Scientist: A proline, flanked by leucine and tyrosine in a helix, marks this site on RcoM 2, a heme-containing CO-sensing transcriptional regulator from Paraburkholderia xenovorans.

The target, its HTH LytTR-type domain, is: IPVYRKSRVILIDLKDIVRFQGDGHYTTIVTKDERYLSNLSLADLELRLDSSVYLRVHRSHIVSLPYAVELVKLDESVNLVMDDAEQTQVPVSRSRTAQLKELLGV

The starting nanobody is: QVQLVETGGGLVQTGGSLRLSCKASGRTRGLKDVGWFRQAPGKERDFVAKIEWFWGTTTYADSVKGRFTISRDNASNMVYLLMNNLKPEDTAVYYCAAMPPLRRSSTRPEDYDYWGQGTQVTVSS

Here is the predicted structure of the unmutated complex.
């Protein structure tokens, strides 16, 4: 995945990416060690990525399923803990919870 | 929900080679790590090698680096441990183990939920 940083194009290996987070203008690509900005929207990324590995779990989040480390059950929803540096909890929309569990085998 | 069966153990002379096989069956989708551990008589189970199920990243104990190779065949759900240049110190029961999804990668035996019955490897002088 190409990203732009200080007038350069940097290629990020998919296996290093923990998750993608959108804010309406840019997508933040989060690896275990760093964050990068991309002009690709989450919708663009979702079309390009293998959905059995990278699942859009929320309007603002795509996650790499191999990097998921915990499901946190809330009253009516779940959060997914990701293995990035901050151990970020990502919200999972109700409509995506069943698909998430199926792909994880839980 | 995951069954592991090891094969390939046996008696071999110092300097010899063996290949261990581990067949994983059941709910193998989404496994985090699969690895090999060994237990010599009177000792605790020690980490030997592991492979991350999806990306295939391998990790080895220092005592086996350069001599052992872990690999996997996705089509058959087989995990292999090729053991070269075997030494008497490698004598142990070797166990295949698997870690369920939603876990951090680990080399600690207590972090693995599924275990095979083990296969004996004996390296003679």
């Amino acid at each position: 995945i190409p990203v732009y940083r200080k007038s350069r194009v940097i290629l990020i290996d998919l296996k290093d990416i923990v998750r993608f987070q959108g804010d309406g203008h840019y997508t933040t690509i989060v690896t275990k060690d760093e964050r990068y900005l991309s002009n690709l929207s989450l919708a663009d990324l979702e079309l390009r990525l293998d959905s059995s590995v990278y699942l859009r779990v929320h309007r603002s989040h795509i996650v790499s399923l191999p990097y998921a480390v915990e499901l946190v059950k809330l009253d009516e929803s779940v959060n997914l803990v990701m293995d990035d540096a901050e151990q970020t909890q990502v919200p999972v929309s109700r409509s995506r919870t069943a698909q998430l569990k199926e792909l994880l085998g839980v | 929900q995951v069954q592991l069966v090891e094969t390939g153990g046996g008696l071999v002379q110092t300097g010899g080679s063996l290949r261990l096989s581990c067949k994983a069956s059941g709910r193998t989708r989404g496994l985090k790590d699969v690895g090999w551990f060994r237990q010599a008589p009177g000792k605790e189970r020690d980490f030997v090698a592991k492979i991350e199920w999806f990306w295939g990243t391998t990790t080895y104990a220092d005592s086996v680096k350069g001599r052992f190779t872990i690999s996997r065949d996705n089509a058959s759900n087989m995990v292999y441990l090729l053991m070269n240049n075997l030494k008497p110190e490698d004598t142990a029961v070797y166990y295949c183990a698997a870690m369920p999804p939603l876990r951090r990668s680990s080399t600690r035996p207590e972090d693995y939920d599924y275990w095979g019955q083990g296969t004996q490897v004996t390296v003679s002088s």

Colleague: The structures and outcomes here are all computed, with no affinity measured. Numbering runs sequentially along each chain, without an antibody scheme. Mutations are always in the binder, and each round is compared with the baseline, the best design so far.

Scientist: What does W55->R + L102->T do, in CDR2 and CDR3?

Colleague: It is predicted to diminish binding sharply, leaving no reliable pose. W55 packed against target K15 and V53, and L102 against target A68, V69, E70 and L104. Both replacements are more polar, and either could be responsible.

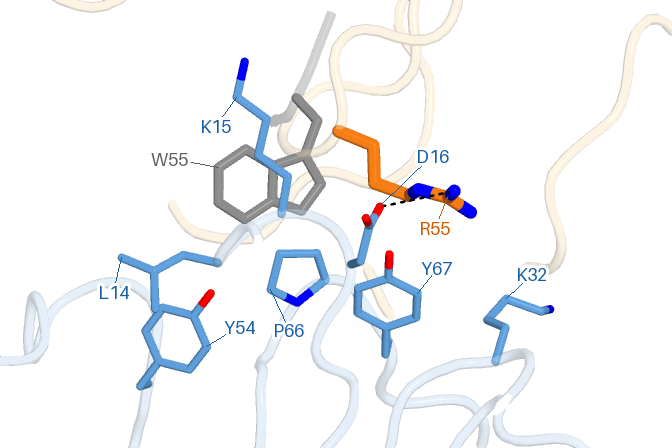
W55->R near target K15, Y54 and P66, with old side chains gray, new ones orange and target residues blue. The close-ups each come from a single predicted structure, whose polar contacts are dashed; only those that persist from model to model count as bonds in the text.

Scientist: And W55->F + T57->R, both in CDR2?

Colleague: This pair is predicted to boost binding and becomes the baseline. F55 keeps the tryptophan's partners, adds target Y54, P66 and Y67, and hydrogen-bonds to K15 through its backbone. T57 had no stable contact, whereas R57 forms a salt bridge with target D16 and hydrogen bonds to Y67 and the K15 backbone. The credit can't be divided.

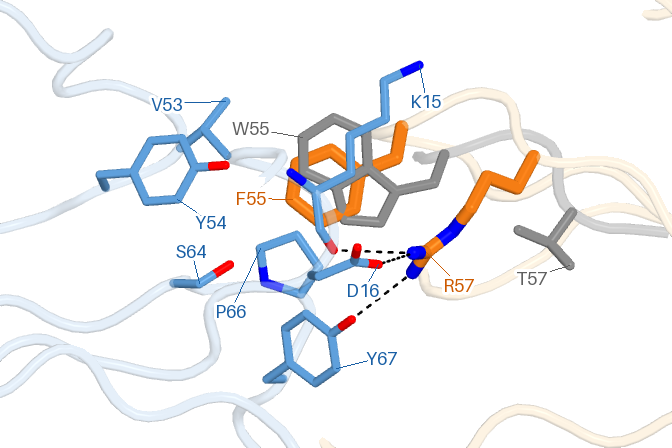
W55->F + T57->R with target K15, D16, P66 and Y67.

Scientist: What about L102->G?

Colleague: Predicted binding diminishes steeply, and the pose becomes uncertain. Glycine has no side chain to cover target A68, V69 and L104, suggesting that this hydrophobic packing anchors CDR3.

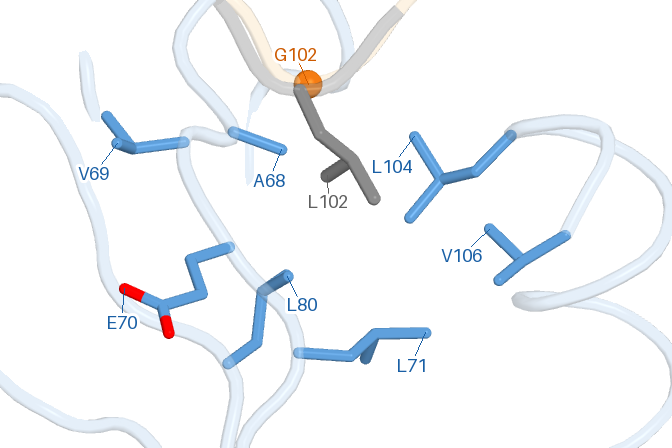
L102->G with target A68, V69, E70 and L104.

Scientist: How does R57->N + L102->I fare?

Colleague: It too is expected to diminish binding greatly, with no dependable pose. Asparagine cannot form a salt bridge with target D16, and isoleucine branches closer to the backbone than leucine. Either might matter.

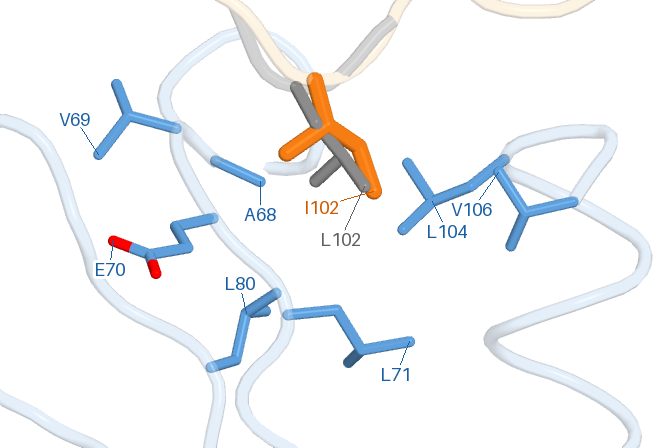
L102->I with target A68, V69, E70 and L104.

Scientist: In CDR1, R29->K + G30->L?

Colleague: A predicted boost makes this the baseline. Both old residues only grazed the target's C-terminal end. Now K29 forms a salt bridge with target D50 and a hydrogen bond to S52, while L30 rests on target L65 and P66. Binder R27 also gains a salt bridge with target E102, though CDR2 loses some contacts.

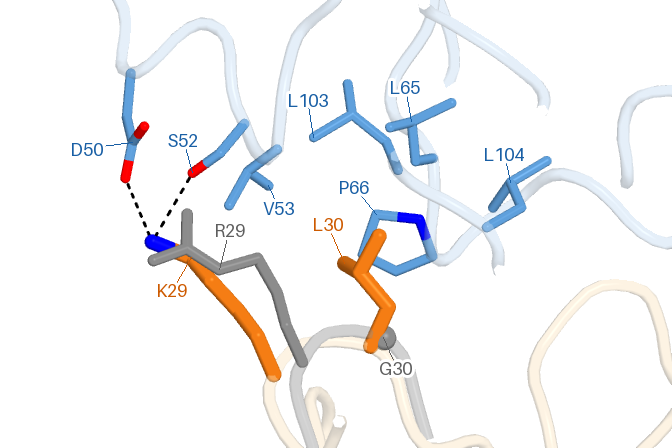
R29->K + G30->L with target D50, S52, L65 and P66, the old binder overlaid on the new pose.

Scientist: Staying in CDR1, K32->R?

Colleague: Predicted binding is essentially unchanged, and the baseline keeps lysine. K32 hydrogen-bonds to the backbone of target P66, while arginine finds no lasting partner, so that bond seems dispensable.

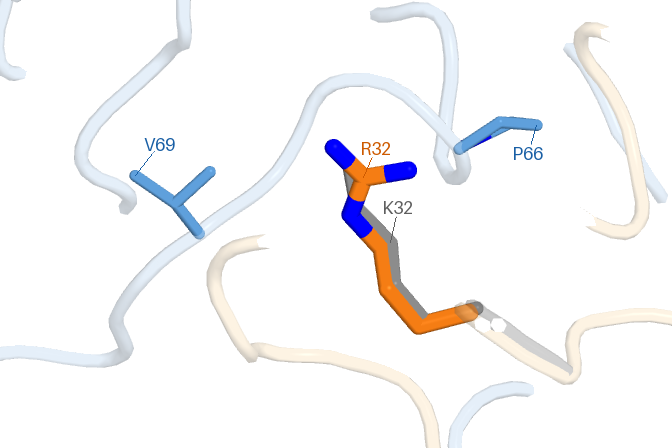
K32->R with target P66 and V69.

Scientist: What happens with L30->G?

Colleague: That is predicted to diminish binding. Packing on target L65 and P66 disappears, the pose moves, and binder R27 loses target E102. Since only position 30 changes, the leucine evidently contributes in its own right.

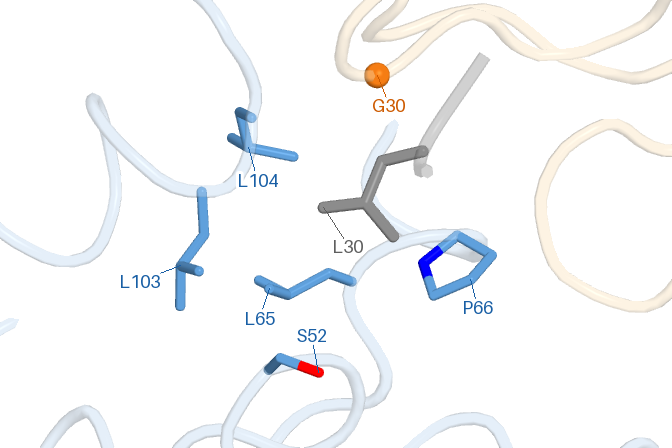
L30->G with target L65, P66 and L104.

Scientist: And R27->Y, in the same loop?

Colleague: Binding is expected to diminish. Tyrosine hydrogen-bonds to the backbone of target E102 and L103 but lacks the charge for the E102 salt bridge. Binder K29 also loses target D50 and S52, so the cost may extend along CDR1.

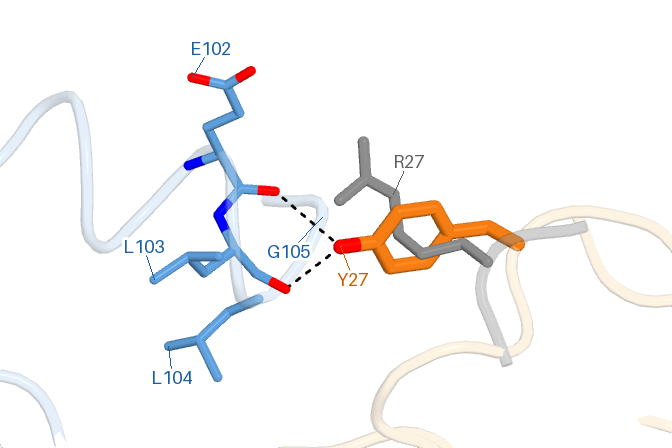
R27->Y with target E102, L103 and G105.

Scientist: What about combining L30->G + K32->R?

Colleague: Together they are predicted to diminish binding severely. R32 hydrogen-bonds to and packs against target P66, but the leucine's packing is gone and the pose shifts. The contacts don't explain why this fares worse than glycine alone.

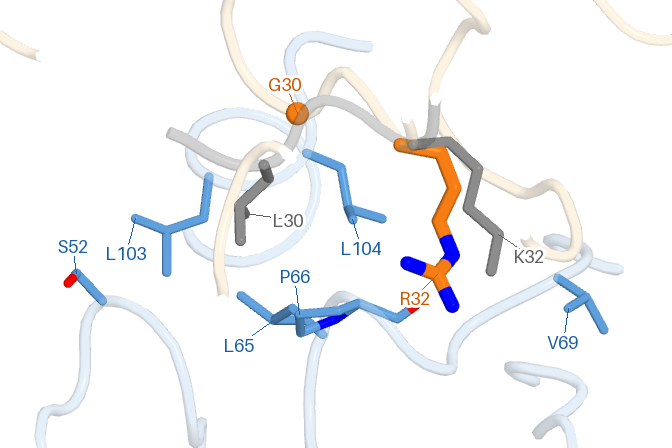
L30->G + K32->R with target L65, P66 and V69.

Scientist: How about L30->D?

Colleague: The prediction is greatly diminished binding. Aspartate leaves target L65 and P66 and merely brushes L103 through G105, while binder R27 and K29 lose their salt bridges. A carboxylate probably suits this nonpolar patch poorly.

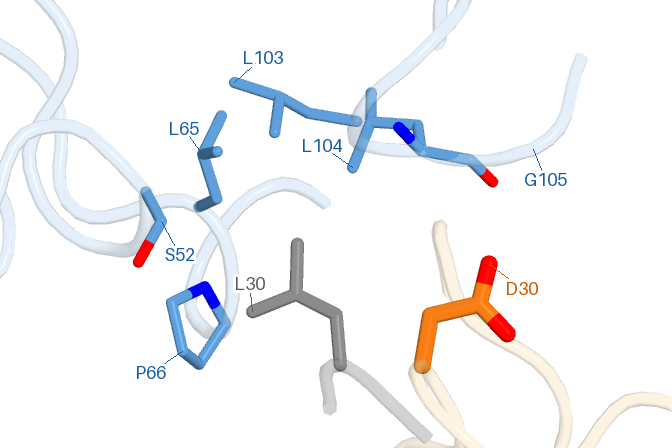
L30->D with target L65, P66 and L103.

Scientist: Across CDR2 and CDR3, F54->R + L102->D?

Colleague: These are predicted to diminish binding drastically, and no credible pose emerges. F54 lay against target K15, V53 and P66, and L102 against target A68, E70 and L104. Both hydrophobic side chains become charged, so neither can be singled out.

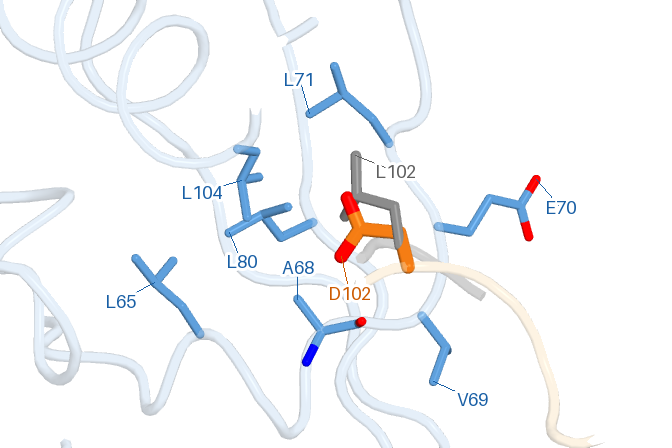
L102->D with target A68, E70 and L104, the variant overlaid on the earlier pose.

Scientist: What comes of K29->T + D111->S?

Colleague: Diminished binding is predicted. The short, neutral threonine gives up target D50 and S52. Binder position 111, in CDR3, has no consistent contact either way, making position 29 the likelier cause, though it isn't isolated.

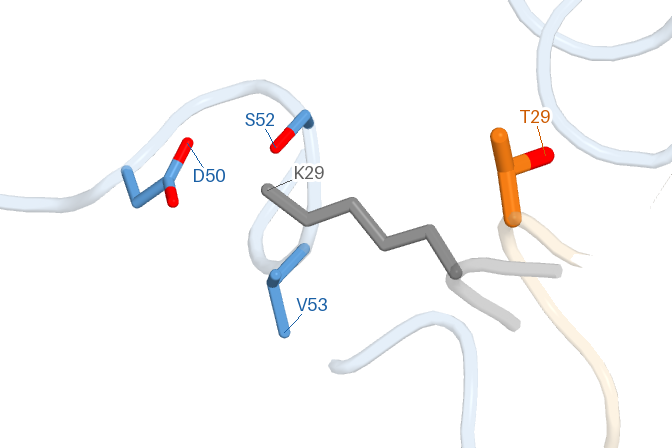
K29->T with target D50, S52 and V53.

Scientist: And R104->W in CDR3?

Colleague: It is predicted to leave binding about level, so the baseline stands. Arginine packs on target V69, forms a salt bridge with D83 and hydrogen-bonds to Q87. Tryptophan lies against all three, perhaps making up in packing what it loses in polar bonds.

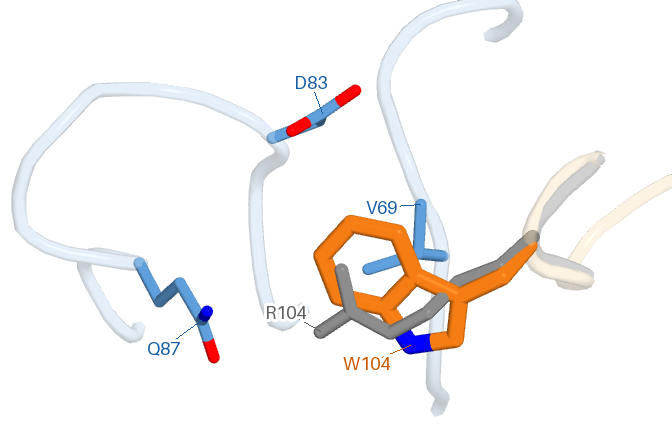
R104->W with target V69, D83 and Q87.

Scientist: What does L30->K do?

Colleague: It diminishes predicted binding. Lysine trades target L65 and P66 for L104, G105 and the E102 backbone, while binder R27 loses its hold on E102 and G105. Like glycine and aspartate, it seems unable to replace leucine's hydrophobic fit.

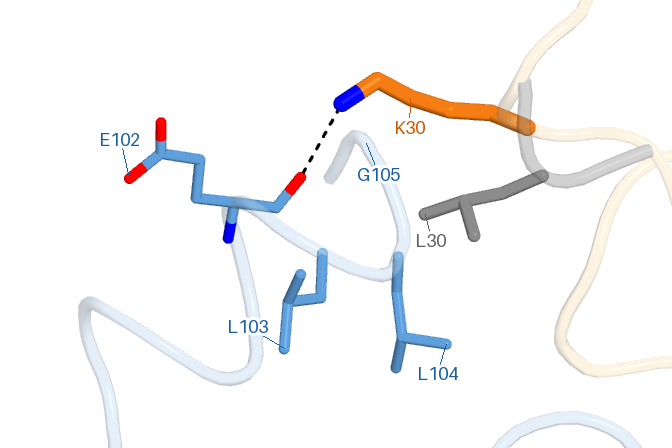
L30->K with target E102, L104 and G105, the old binder overlaid on the new pose.

Scientist: And L102->V?

Colleague: Binding is predicted to diminish. Valine retains target A68, E70 and L104 and even adds V69 and L71, so the contacts alone don't account for it. Leucine's longer side chain may simply fit better.

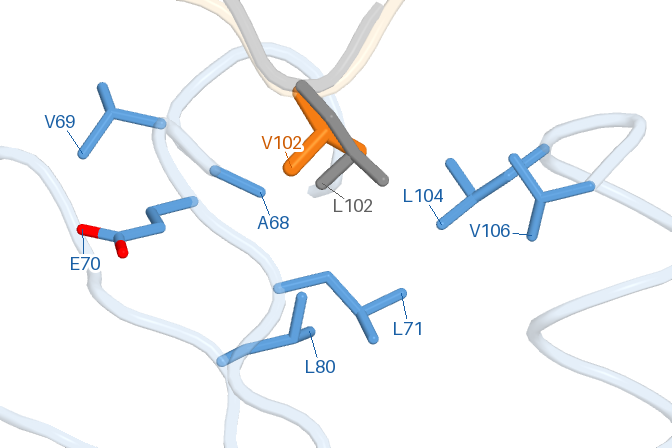
L102->V with target A68, V69, L71 and L104.

Scientist: How does K29->T + K32->R turn out?

Colleague: Expected binding diminishes. T29 loses target D50 and S52, while R32 swaps the P66 backbone for a salt bridge with target D83. Because K32->R alone was neutral, suspicion falls on the threonine.

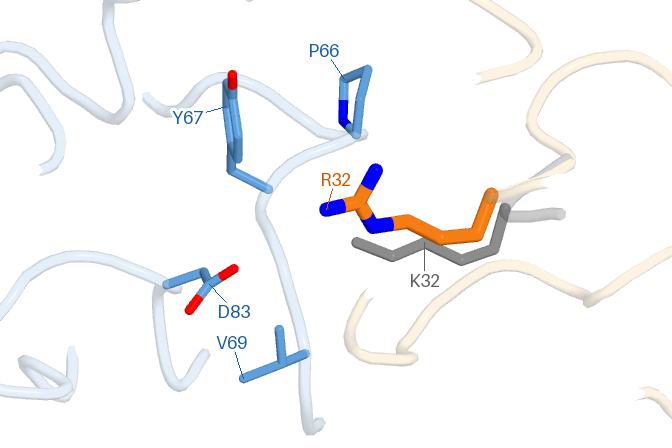
K32->R with target P66, V69 and D83.

Scientist: In CDR2, F54->V?

Colleague: This is predicted to boost binding and becomes the baseline. Valine keeps target V53 and P66 but releases K15, and binder F55 gains packing on target K15, V53 and Y54. The smaller residue may let the neighboring ring settle in, outweighing the loss of binder K29's salt bridge and L30's contact with P66.

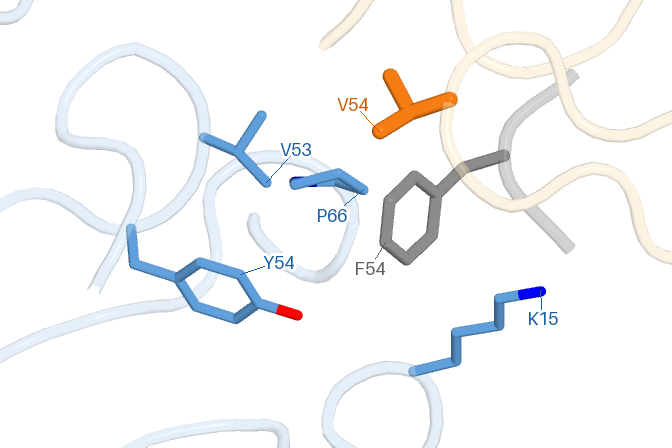
F54->V with target K15, V53, Y54 and P66.

Scientist: Which design is best overall?

Colleague: That one, carrying R29->K + G30->L + F54->V + W55->F + T57->R. Its modelled interface is confident, and it is predicted to boost binding greatly over the start.

Its sequence is: QVQLVETGGGLVQTGGSLRLSCKASGRTKLLKDVGWFRQAPGKERDFVAKIEWVFGRTTYADSVKGRFTISRDNASNMVYLLMNNLKPEDTAVYYCAAMPPLRRSSTRPEDYDYWGQGTQVTVSS

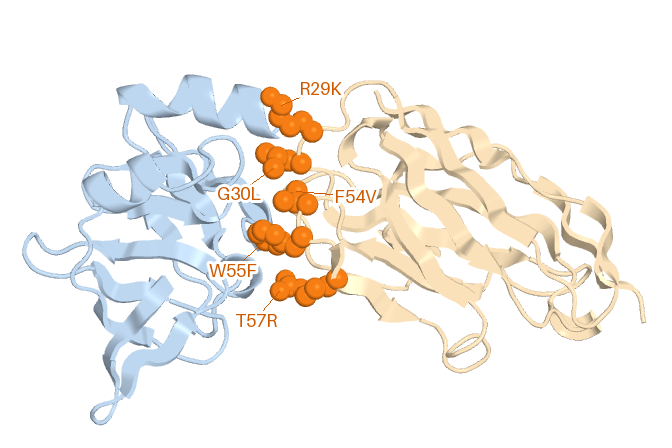
The final complex, with the target pale blue, the binder pale orange and side chains differing from the start as orange spheres.

Scientist: So what does this target want from a binder?

Colleague: The predictions favor hydrophobic packing bordered by positive charges. Leucine at binder position 102 covers target A68, V69, E70 and L104, and leucine at 30 meets target L65 and L103. Valine at 54 and phenylalanine at 55 share target V53 and P66. Arginines at 27 and 57 pair with target E102 and D16, although the benefits of F55 and R57 are never isolated.

Lysine at 29 is tentatively preferred to threonine, despite losing its salt bridge in the final model. Position 32 tolerates lysine or arginine in an otherwise unchanged design, and 104 accepts arginine or tryptophan. The predictions argue against shrinking binder L102, putting glycine or a charge at 30, and replacing R27 with tyrosine.